# Stepwise mutation of a minibinder against NtaB

The target is the FMN reductase (NADH) NtaB.

Target sequence: MDVEAKKRALRMITYGLYVLTAADGDEVAAGTVNWLSQASFEPPLVMVGIKVGSHLHALIERTGAFAVNVLAADQKAIAQDFFRTTKVEDGKLSGHPFEPGPATGAPLLVELPAWWEARVVDKVARGDHTVYVAEVVEAGVRRPDAKPLVMWDTGWYYGG

Starting minibinder sequence: RDELLDEFLAMSSDELETITEERYDELMAEFEANRDEYEDPGQAEMVEGHFETAREYLEEREQ

Here is the predicted structure of the unmutated complex.
Amino acid sequence: MDVEAKKRALRMITYGLYVLTAADGDEVAAGTVNWLSQASFEPPLVMVGIKVGSHLHALIERTGAFAVNVLAADQKAIAQDFFRTTKVEDGKLSGHPFEPGPATGAPLLVELPAWWEARVVDKVARGDHTVYVAEVVEAGVRRPDAKPLVMWDTGWYYGG
Amino acid sequence: RDELLDEFLAMSSDELETITEERYDELMAEFEANRDEYEDPGQAEMVEGHFETAREYLEEREQ
């Protein structure tokens, strides 16, 4: 396989950007991710690739649940805050207010325009990321007119 | 501290195109000094990807 061609071709995949969250009681994890897509209408399924060895991966393995928080186009700085190890201080998640999701308890970032909670129904654990397939069990929209953040517009990569 | 890294990560593609070798080296030293802020492997890899982009621009200008 032409390794350079594979790298360049895979970097042409377009992505949104999201903050995934998970909780197991008081233990919480969050991280900015881009390897997410819808996978079914009925049932409503999403798929997401999560790095093996991450705190998110450990919590999703233990609980089978997570939330997805949609970043708006003007929230690149919030995405950056979730590149770092997550800290819970003063009732905030790395400086950002949150509330527990009604179905899973996973943190919902109240500054972000939309969210959903999901429960894992299947997974593929064949590579350095686990692909979770999860059913959407709850969802909300705070700012229906917000434009979502597109990774192409940030200058960031994760892929290839 | 991590103010340099925050500024670096906020750079657009256009801003990265003008990065100097000296600036790159300064930023990389800052990242290495603060690696403990990125304990999660996936979080560190996103930052490393941004450095890879900057390296590619520097190499393009040298040829």

All structures and binding outcomes described here are computational predictions, and none has been measured experimentally.

## 1. Met46Phe

Met46Phe, in helix 4 of the binder, raises predicted affinity over the starting design. The methionine lies against target Phe83 and Tyr158. Phenylalanine keeps both neighbours and also reaches target Thr32, Asn34 and Met151, suggesting that a broad, rigid ring fills this pocket better than a flexible chain. Although binder Gln43 loses some contact with target Arg84 and Thr85, the variant becomes the running best.

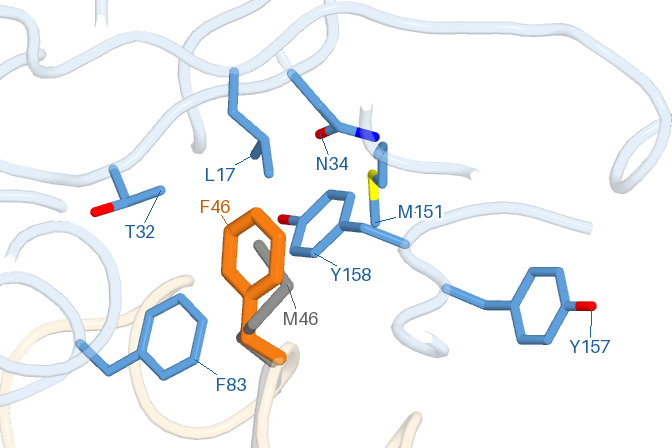
Met46Phe among target Thr32, Asn34, Phe83, Met151 and Tyr158, with the old side chain gray, the new one orange and target residues blue. Only one of the repeated predictions is pictured each time, with dashes for its possible hydrogen bonds; the discussion ignores those that don't recur across predictions.

## 2. Gly49Tyr and Glu52Asp

Together, Gly49Tyr and Glu52Asp in helix 4 are predicted to strengthen binding. Where glycine only grazes target Tyr157, tyrosine rests along Tyr157, Tyr158 and Gly159 and hydrogen-bonds to the Gly159 backbone. The shorter binder Asp52 gives up the salt bridges to target Lys7 and Arg11. The new ring is the likelier source of the gain, although neither mutation is tested alone. Both are carried forward.

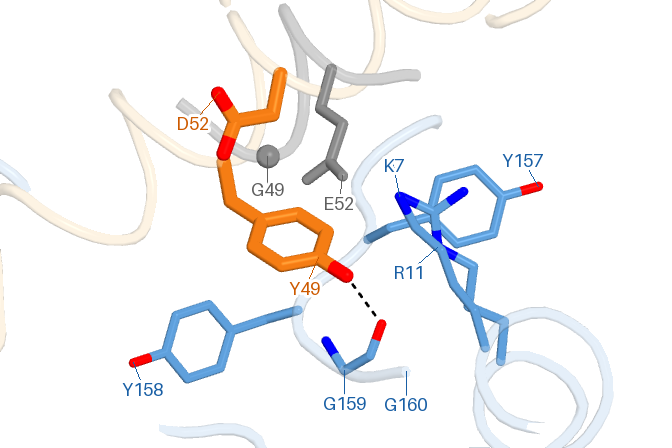
Gly49Tyr and Glu52Asp with target Lys7, Arg11, Tyr157, Tyr158 and Gly159.

## 3. Asp6Glu and Tyr38Met

The variant combining Asp6Glu in helix 1 with Tyr38Met in the loop before helix 4 ranks far lower than the running best. Beforehand, binder Asp6 forms a salt bridge with target Arg84, and binder Tyr38 leans on target Phe83 and Arg84. The mutated binder cannot be placed reliably, so its contacts are unknown. Disturbing both partners of this arginine at once may be responsible.

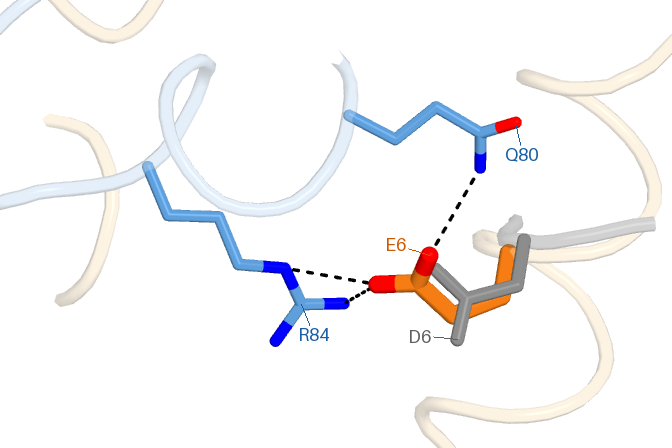
Asp6Glu beside target Gln80 and Arg84.

## 4. Leu9Phe, Phe46Met and Val47Met

With Leu9Phe in helix 1 and Phe46Met and Val47Met in helix 4, predicted affinity falls sharply. Binder Phe9 stays against target Gln80 but loses the leucine's contact with Phe83, while binder Met47 touches that ring as valine does. Methionine at position 46 regains target Met151 but gives up Thr32 and Asn34. This reversal of the first mutation probably contributes, though its share cannot be separated.

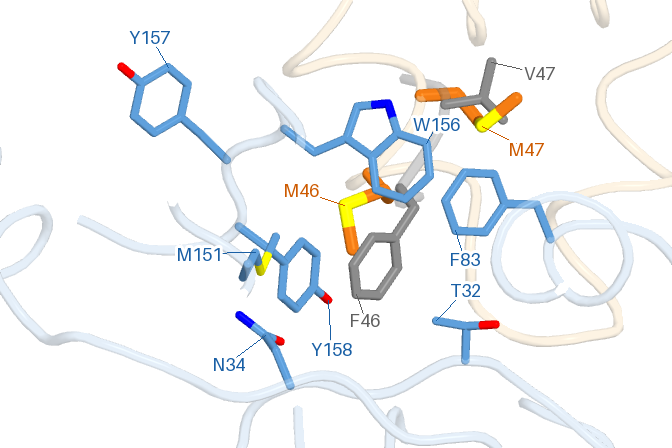
Phe46Met and Val47Met near target Thr32, Asn34, Phe83, Met151 and Tyr158.

## 5. Met11Tyr

Met11Tyr, in the loop after helix 1, is predicted to weaken binding. The methionine only brushes target Lys76 and Thr154, and the tyrosine finds no lasting partner. Elsewhere, binder Pro41 loses contact with target Lys51. These small differences do not clearly explain the result.

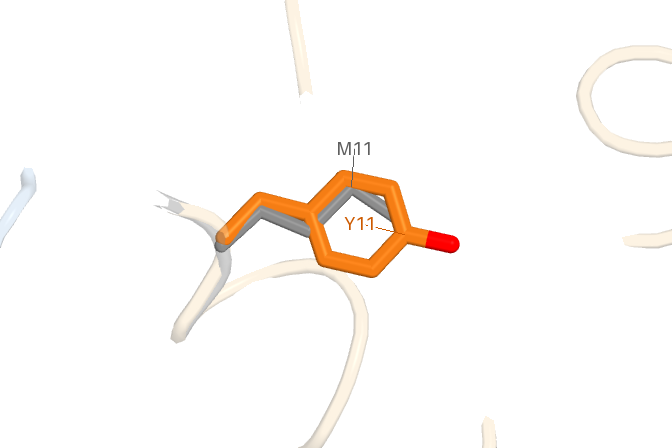
Met11Tyr, with the old binder overlaid on the new pose and no target residue near enough to draw.

## 6. Ala10Ser, Phe46Met and Tyr49Phe

Combining Ala10Ser in helix 1 with Phe46Met and Tyr49Phe in helix 4 is predicted to destabilize the complex greatly. The serine's backbone gains a hydrogen bond to target Lys76, but the methionine again fails to reach target Thr32 and Asn34. Binder Phe49 keeps the tyrosine's packing and adds target Arg11, yet has no hydroxyl to bond to the Gly159 backbone. The losses at positions 46 and 49 may both matter.

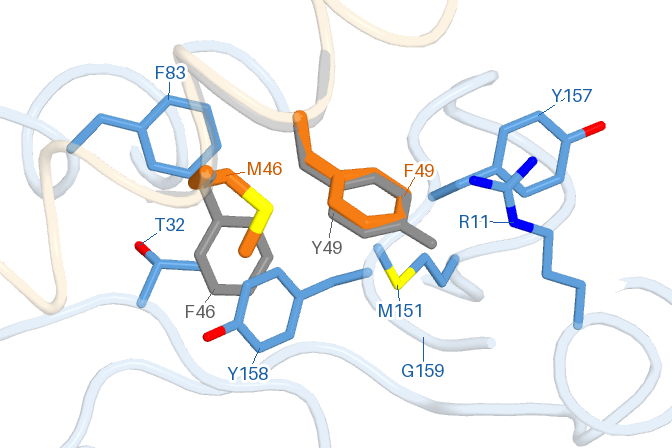
Tyr49Phe and Phe46Met with target Arg11, Phe83, Tyr157, Tyr158 and Gly159.

## 7. Phe46Ile

Phe46Ile alone lowers predicted affinity steeply. Isoleucine retains only target Phe83, leaving Thr32, Asn34 and Tyr158, and nearby binder Gln43 loses its packing against target Phe82 and its hydrogen bond to Thr86. Hydrophobic character therefore seems insufficient here: a short, branched side chain apparently cannot span the pocket as a ring does.

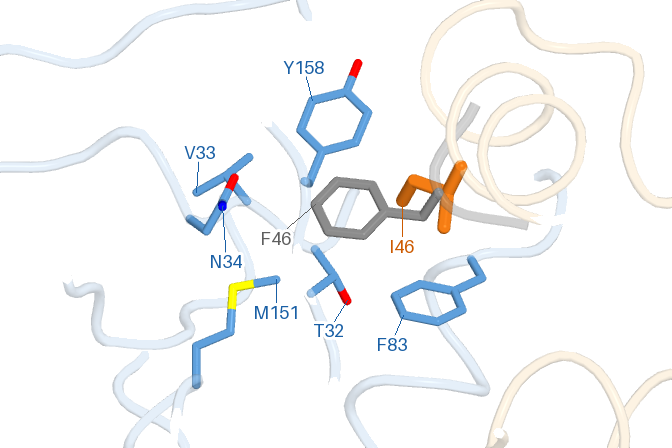
Phe46Ile among target Thr32, Asn34, Phe83 and Tyr158.

## 8. Leu9Lys and Glu39Asp

Leu9Lys in helix 1, paired with Glu39Asp in the loop before helix 4, ranks far lower. In the running best, the leucine sits against target Gln80 and Phe83, while the glutamate bonds to target Thr85 through its own backbone. No dependable arrangement emerges for the variant. Since aspartate offers the same backbone, placing a charged lysine at a largely nonpolar contact is the more plausible cause.

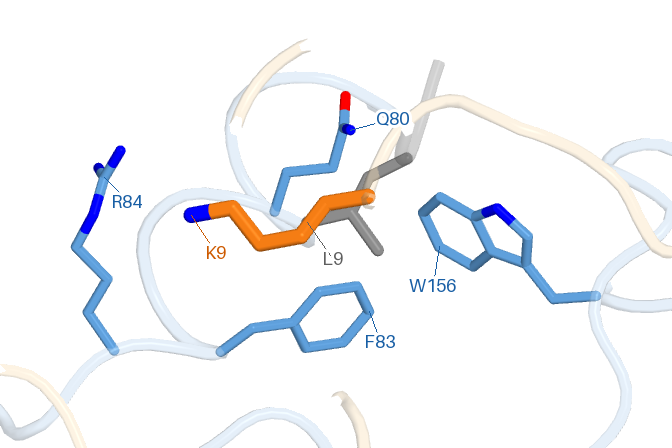
Leu9Lys near target Gln80, Phe83, Arg84 and Trp156.

## 9. Glu39Ala, Ala44Arg and Phe46Tyr

With the loop mutation Glu39Ala and the helix 4 mutations Ala44Arg and Phe46Tyr, predicted affinity rises. Binder Ala39 preserves the backbone hydrogen bond to target Thr85, and binder Arg44, like the alanine, hardly meets target Phe83. Binder Tyr46 keeps the ring's packing and adds hydrogen bonds to the side chain and backbone of target Asn34. Elsewhere, the backbone of binder Asp36 gains a bond to target Thr85, while binder Gln43 stops packing against target Arg84.

A hydroxyl meeting the polar end of the pocket is an attractive explanation, but no variant isolates it. All three mutations enter the running best.

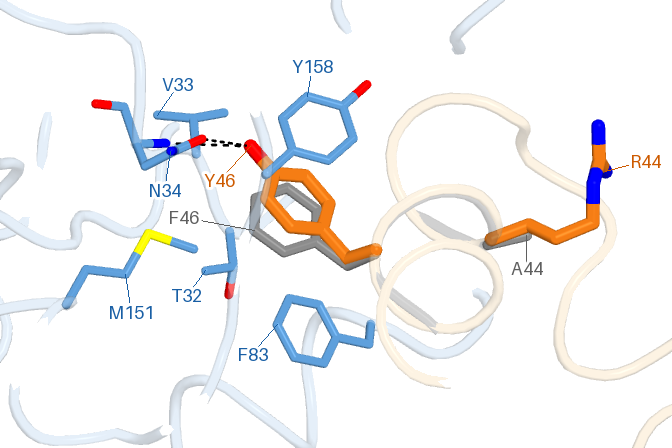
Phe46Tyr and Ala44Arg with target Thr32, Asn34, Phe83 and Tyr158.

## 10. Gln43Val

Gln43Val, early in helix 4, is predicted to weaken binding severely. The glutamine hydrogen-bonds to target Thr86 and to the backbone of Ala30, Phe82 and Arg84, while lying against Phe82 and Phe83. With valine, the binder's position becomes uncertain. Valine is shorter and its side chain cannot form hydrogen bonds, so it probably removes a polar anchor.

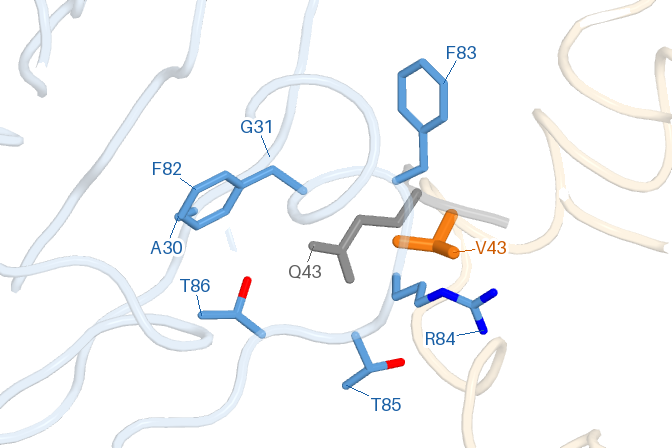
Gln43Val among target Ala30, Phe82, Phe83, Arg84 and Thr86.

## 11. Glu37Gln

Glu37Gln, in helix 3, leaves predicted affinity essentially unchanged. The salt bridge to target Lys87 disappears, but the residue's backbone hydrogen bonds to target Thr85 persist. The charge pair thus appears to add little, as is common for salt bridges that compete with water. The running best retains Glu37.

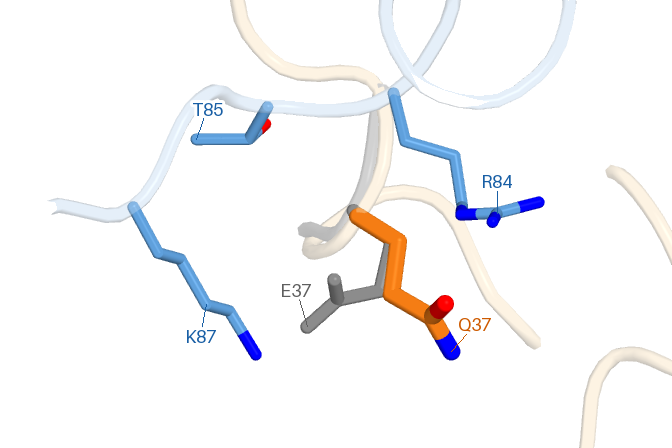
Glu37Gln beside target Arg84, Thr85 and Lys87.

## 12. Arg1Glu and Gln43Glu

Arg1Glu at the binder's N terminus and Gln43Glu in helix 4 are together predicted to destabilize the complex strongly. Position 1 has no persistent target contact in either form. Binder Glu43 lies against target Phe83 and Arg84 but makes none of the glutamine's hydrogen bonds, and binder Leu9, Asp36 and Tyr46 also lose contacts. Glutamate matches glutamine in size but cannot donate hydrogen bonds to backbone carbonyls. Taken with Gln43Val, this suggests that the site needs the amide itself.

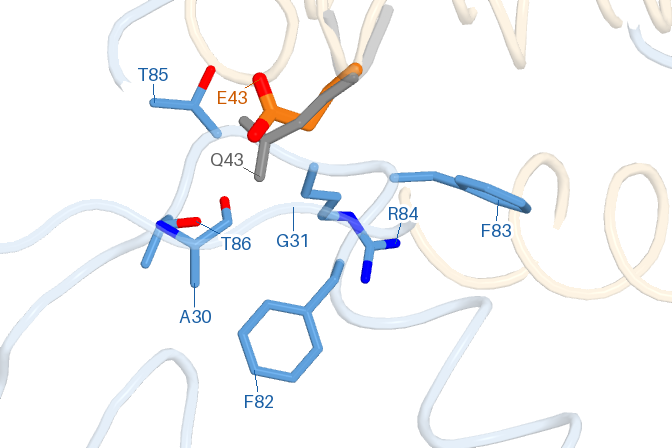
Gln43Glu with target Ala30, Phe82, Phe83, Arg84 and Thr86.

## 13. Asp6Glu, Ala10Thr and Asp40Asn

Introducing Asp6Glu and Ala10Thr in helix 1, with Asp40Asn just before helix 4, makes predicted affinity fall sharply. In the running best, Asp6 pairs with target Arg84, the Ala10 backbone bonds to target Lys76, and Asp40 touches target Ser54 and bonds to the His55 backbone. The variant's placement is too uncertain to show which of these fails. Asp6Glu also features in the similar result of variant 3, which makes it a suspect, although it is never tested alone.

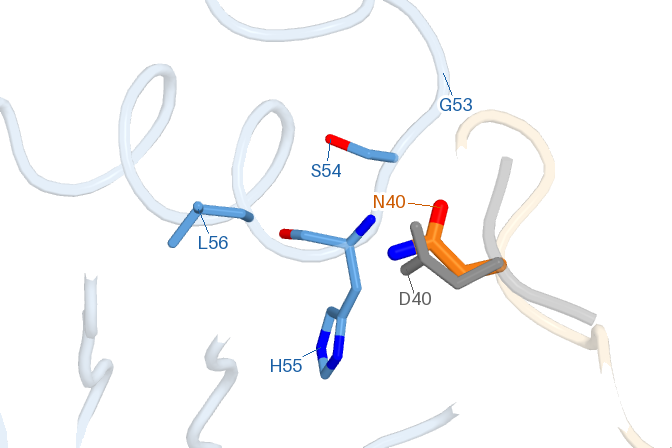
Asp40Asn beside target Gly53, Ser54, His55 and Leu56.

## 14. Leu9Phe and Glu45Leu

The variant carrying Leu9Phe in helix 1 and Glu45Leu in helix 4 ranks lower. This time binder Phe9 keeps target Gln80 and Phe83 and adds packing against Trp156, although binder Val47 loses contact with target Phe83. Binder Leu45 still touches target Lys51 and Tyr158 but forfeits the salt bridge to the former and the hydrogen bond to the latter. These polar losses may outweigh the added packing.

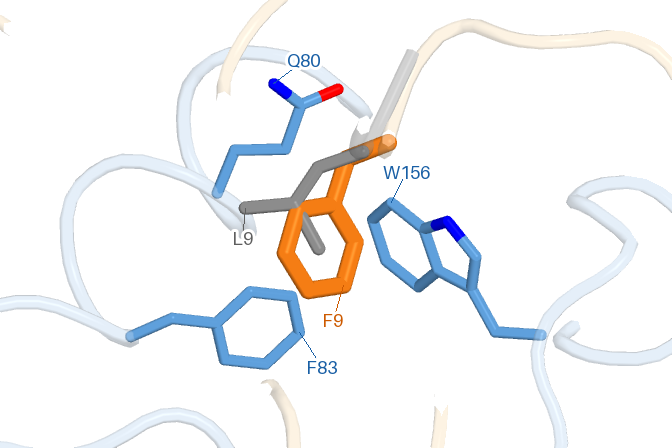
Leu9Phe near target Gln80, Phe83 and Trp156.

## 15. Asp40Glu and Glu45Gln

Asp40Glu with Glu45Gln is predicted to weaken binding. The longer binder Glu40 maintains the bond to the target His55 backbone, but its packing shifts from Ser54 to His55. Binder Gln45 replaces the salt bridge to target Lys51 with a hydrogen bond. Between them, binder Gln43 loses its bonds to the backbone of target Phe82 and Arg84. Either the missing charge or the disturbed anchor could account for the decline.

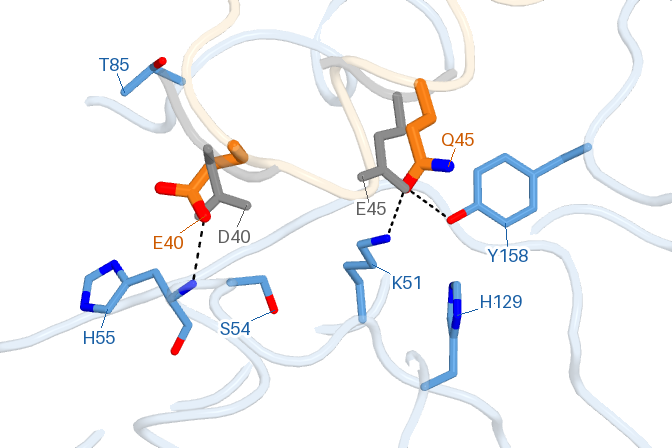
Glu45Gln and Asp40Glu with target Lys51, Ser54, His55 and Tyr158.

## 16. Asp6Arg, Glu45Asp and Glu56Lys

When Asp6Arg in helix 1 joins Glu45Asp and Glu56Lys in helix 4, predicted affinity falls. Binder Arg6 loses the salt bridge to target Arg84, which pairs instead with binder Asp2 and Glu37, perhaps softening the loss. Binder Asp45 keeps the bridge to target Lys51 but not the hydrogen bond to Tyr158. Binder Lys56 abandons bridges to target Lys7 and Arg11 and brings a like charge near that arginine. Poorer charge complementarity is a reasonable reading of the combined effect.

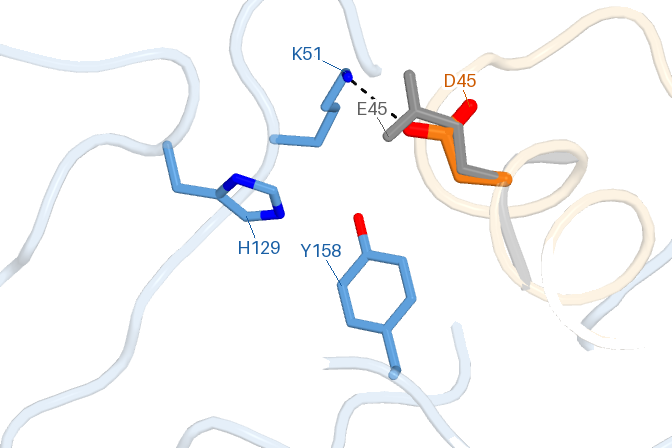
Glu45Asp beside target Lys51, His129 and Tyr158.

## 17. Asp6Trp, Met11Trp and Pro41Gln

The combination of Asp6Trp, Met11Trp and Pro41Gln ranks far lower than the running best. It removes the helix 1 acid that pairs with target Arg84, enlarges a marginal loop residue, and replaces the proline that starts helix 4 against target Lys51, Gly53 and Ser54. No trustworthy bound structure results, so the effects of lost charge, added bulk and a less constrained backbone cannot be told apart.

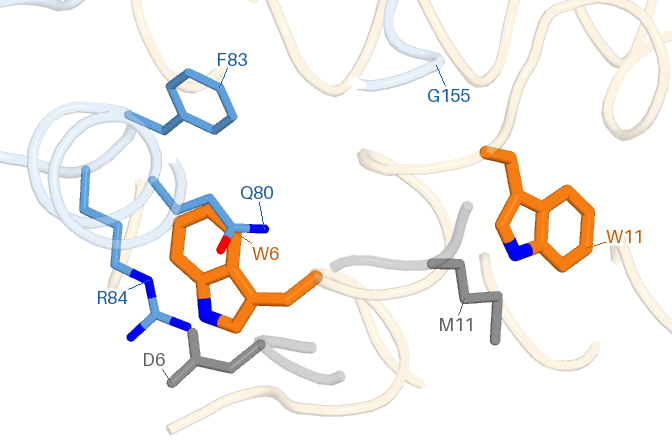
Asp6Trp and Met11Trp near target Gln80, Phe83, Arg84 and Gly155.

## Final design and what the predictions favor

Variant 9 is the best overall, ranking far higher than the starting design and having a confidently predicted interface. It differs from the start by Glu39Ala, Ala44Arg, Met46Tyr, Gly49Tyr and Glu52Asp.

Final sequence: RDELLDEFLAMSSDELETITEERYDELMAEFEANRDEYADPGQREYVEYHFDTAREYLEEREQ

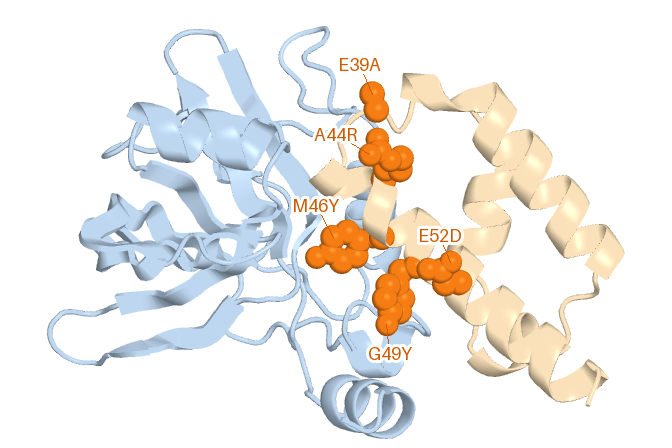
The whole final complex, with the target pale blue, the binder pale orange and side chains that differ from the start as orange spheres.

The predictions favor an interface built around binder helix 4. Position 46 calls for an aromatic ring against target Phe83 and Tyr158, with tyrosine also able to bond to Asn34. Binder position 43 calls for glutamine, whose amide suits the target's backbone. Tyrosine at binder position 49 covers target Tyr157 to Gly159, though its support comes from combined mutations.

On similarly indirect evidence, the predictions favor keeping binder Leu9, Tyr38, Asp40 and Pro41, along with acids facing the target's basic residues: Asp6 for Arg84, Glu45 for Lys51, and Glu56 for Lys7 and Arg11. Binder positions 37 and 39 hold target Thr85 through their backbones and appear more tolerant. The changes to avoid are aliphatic side chains at 46, loss of the amide at 43 and, more tentatively, a charge at 9, a longer acid at 6, or neutralizing or reversing the acids at 6, 45 and 56.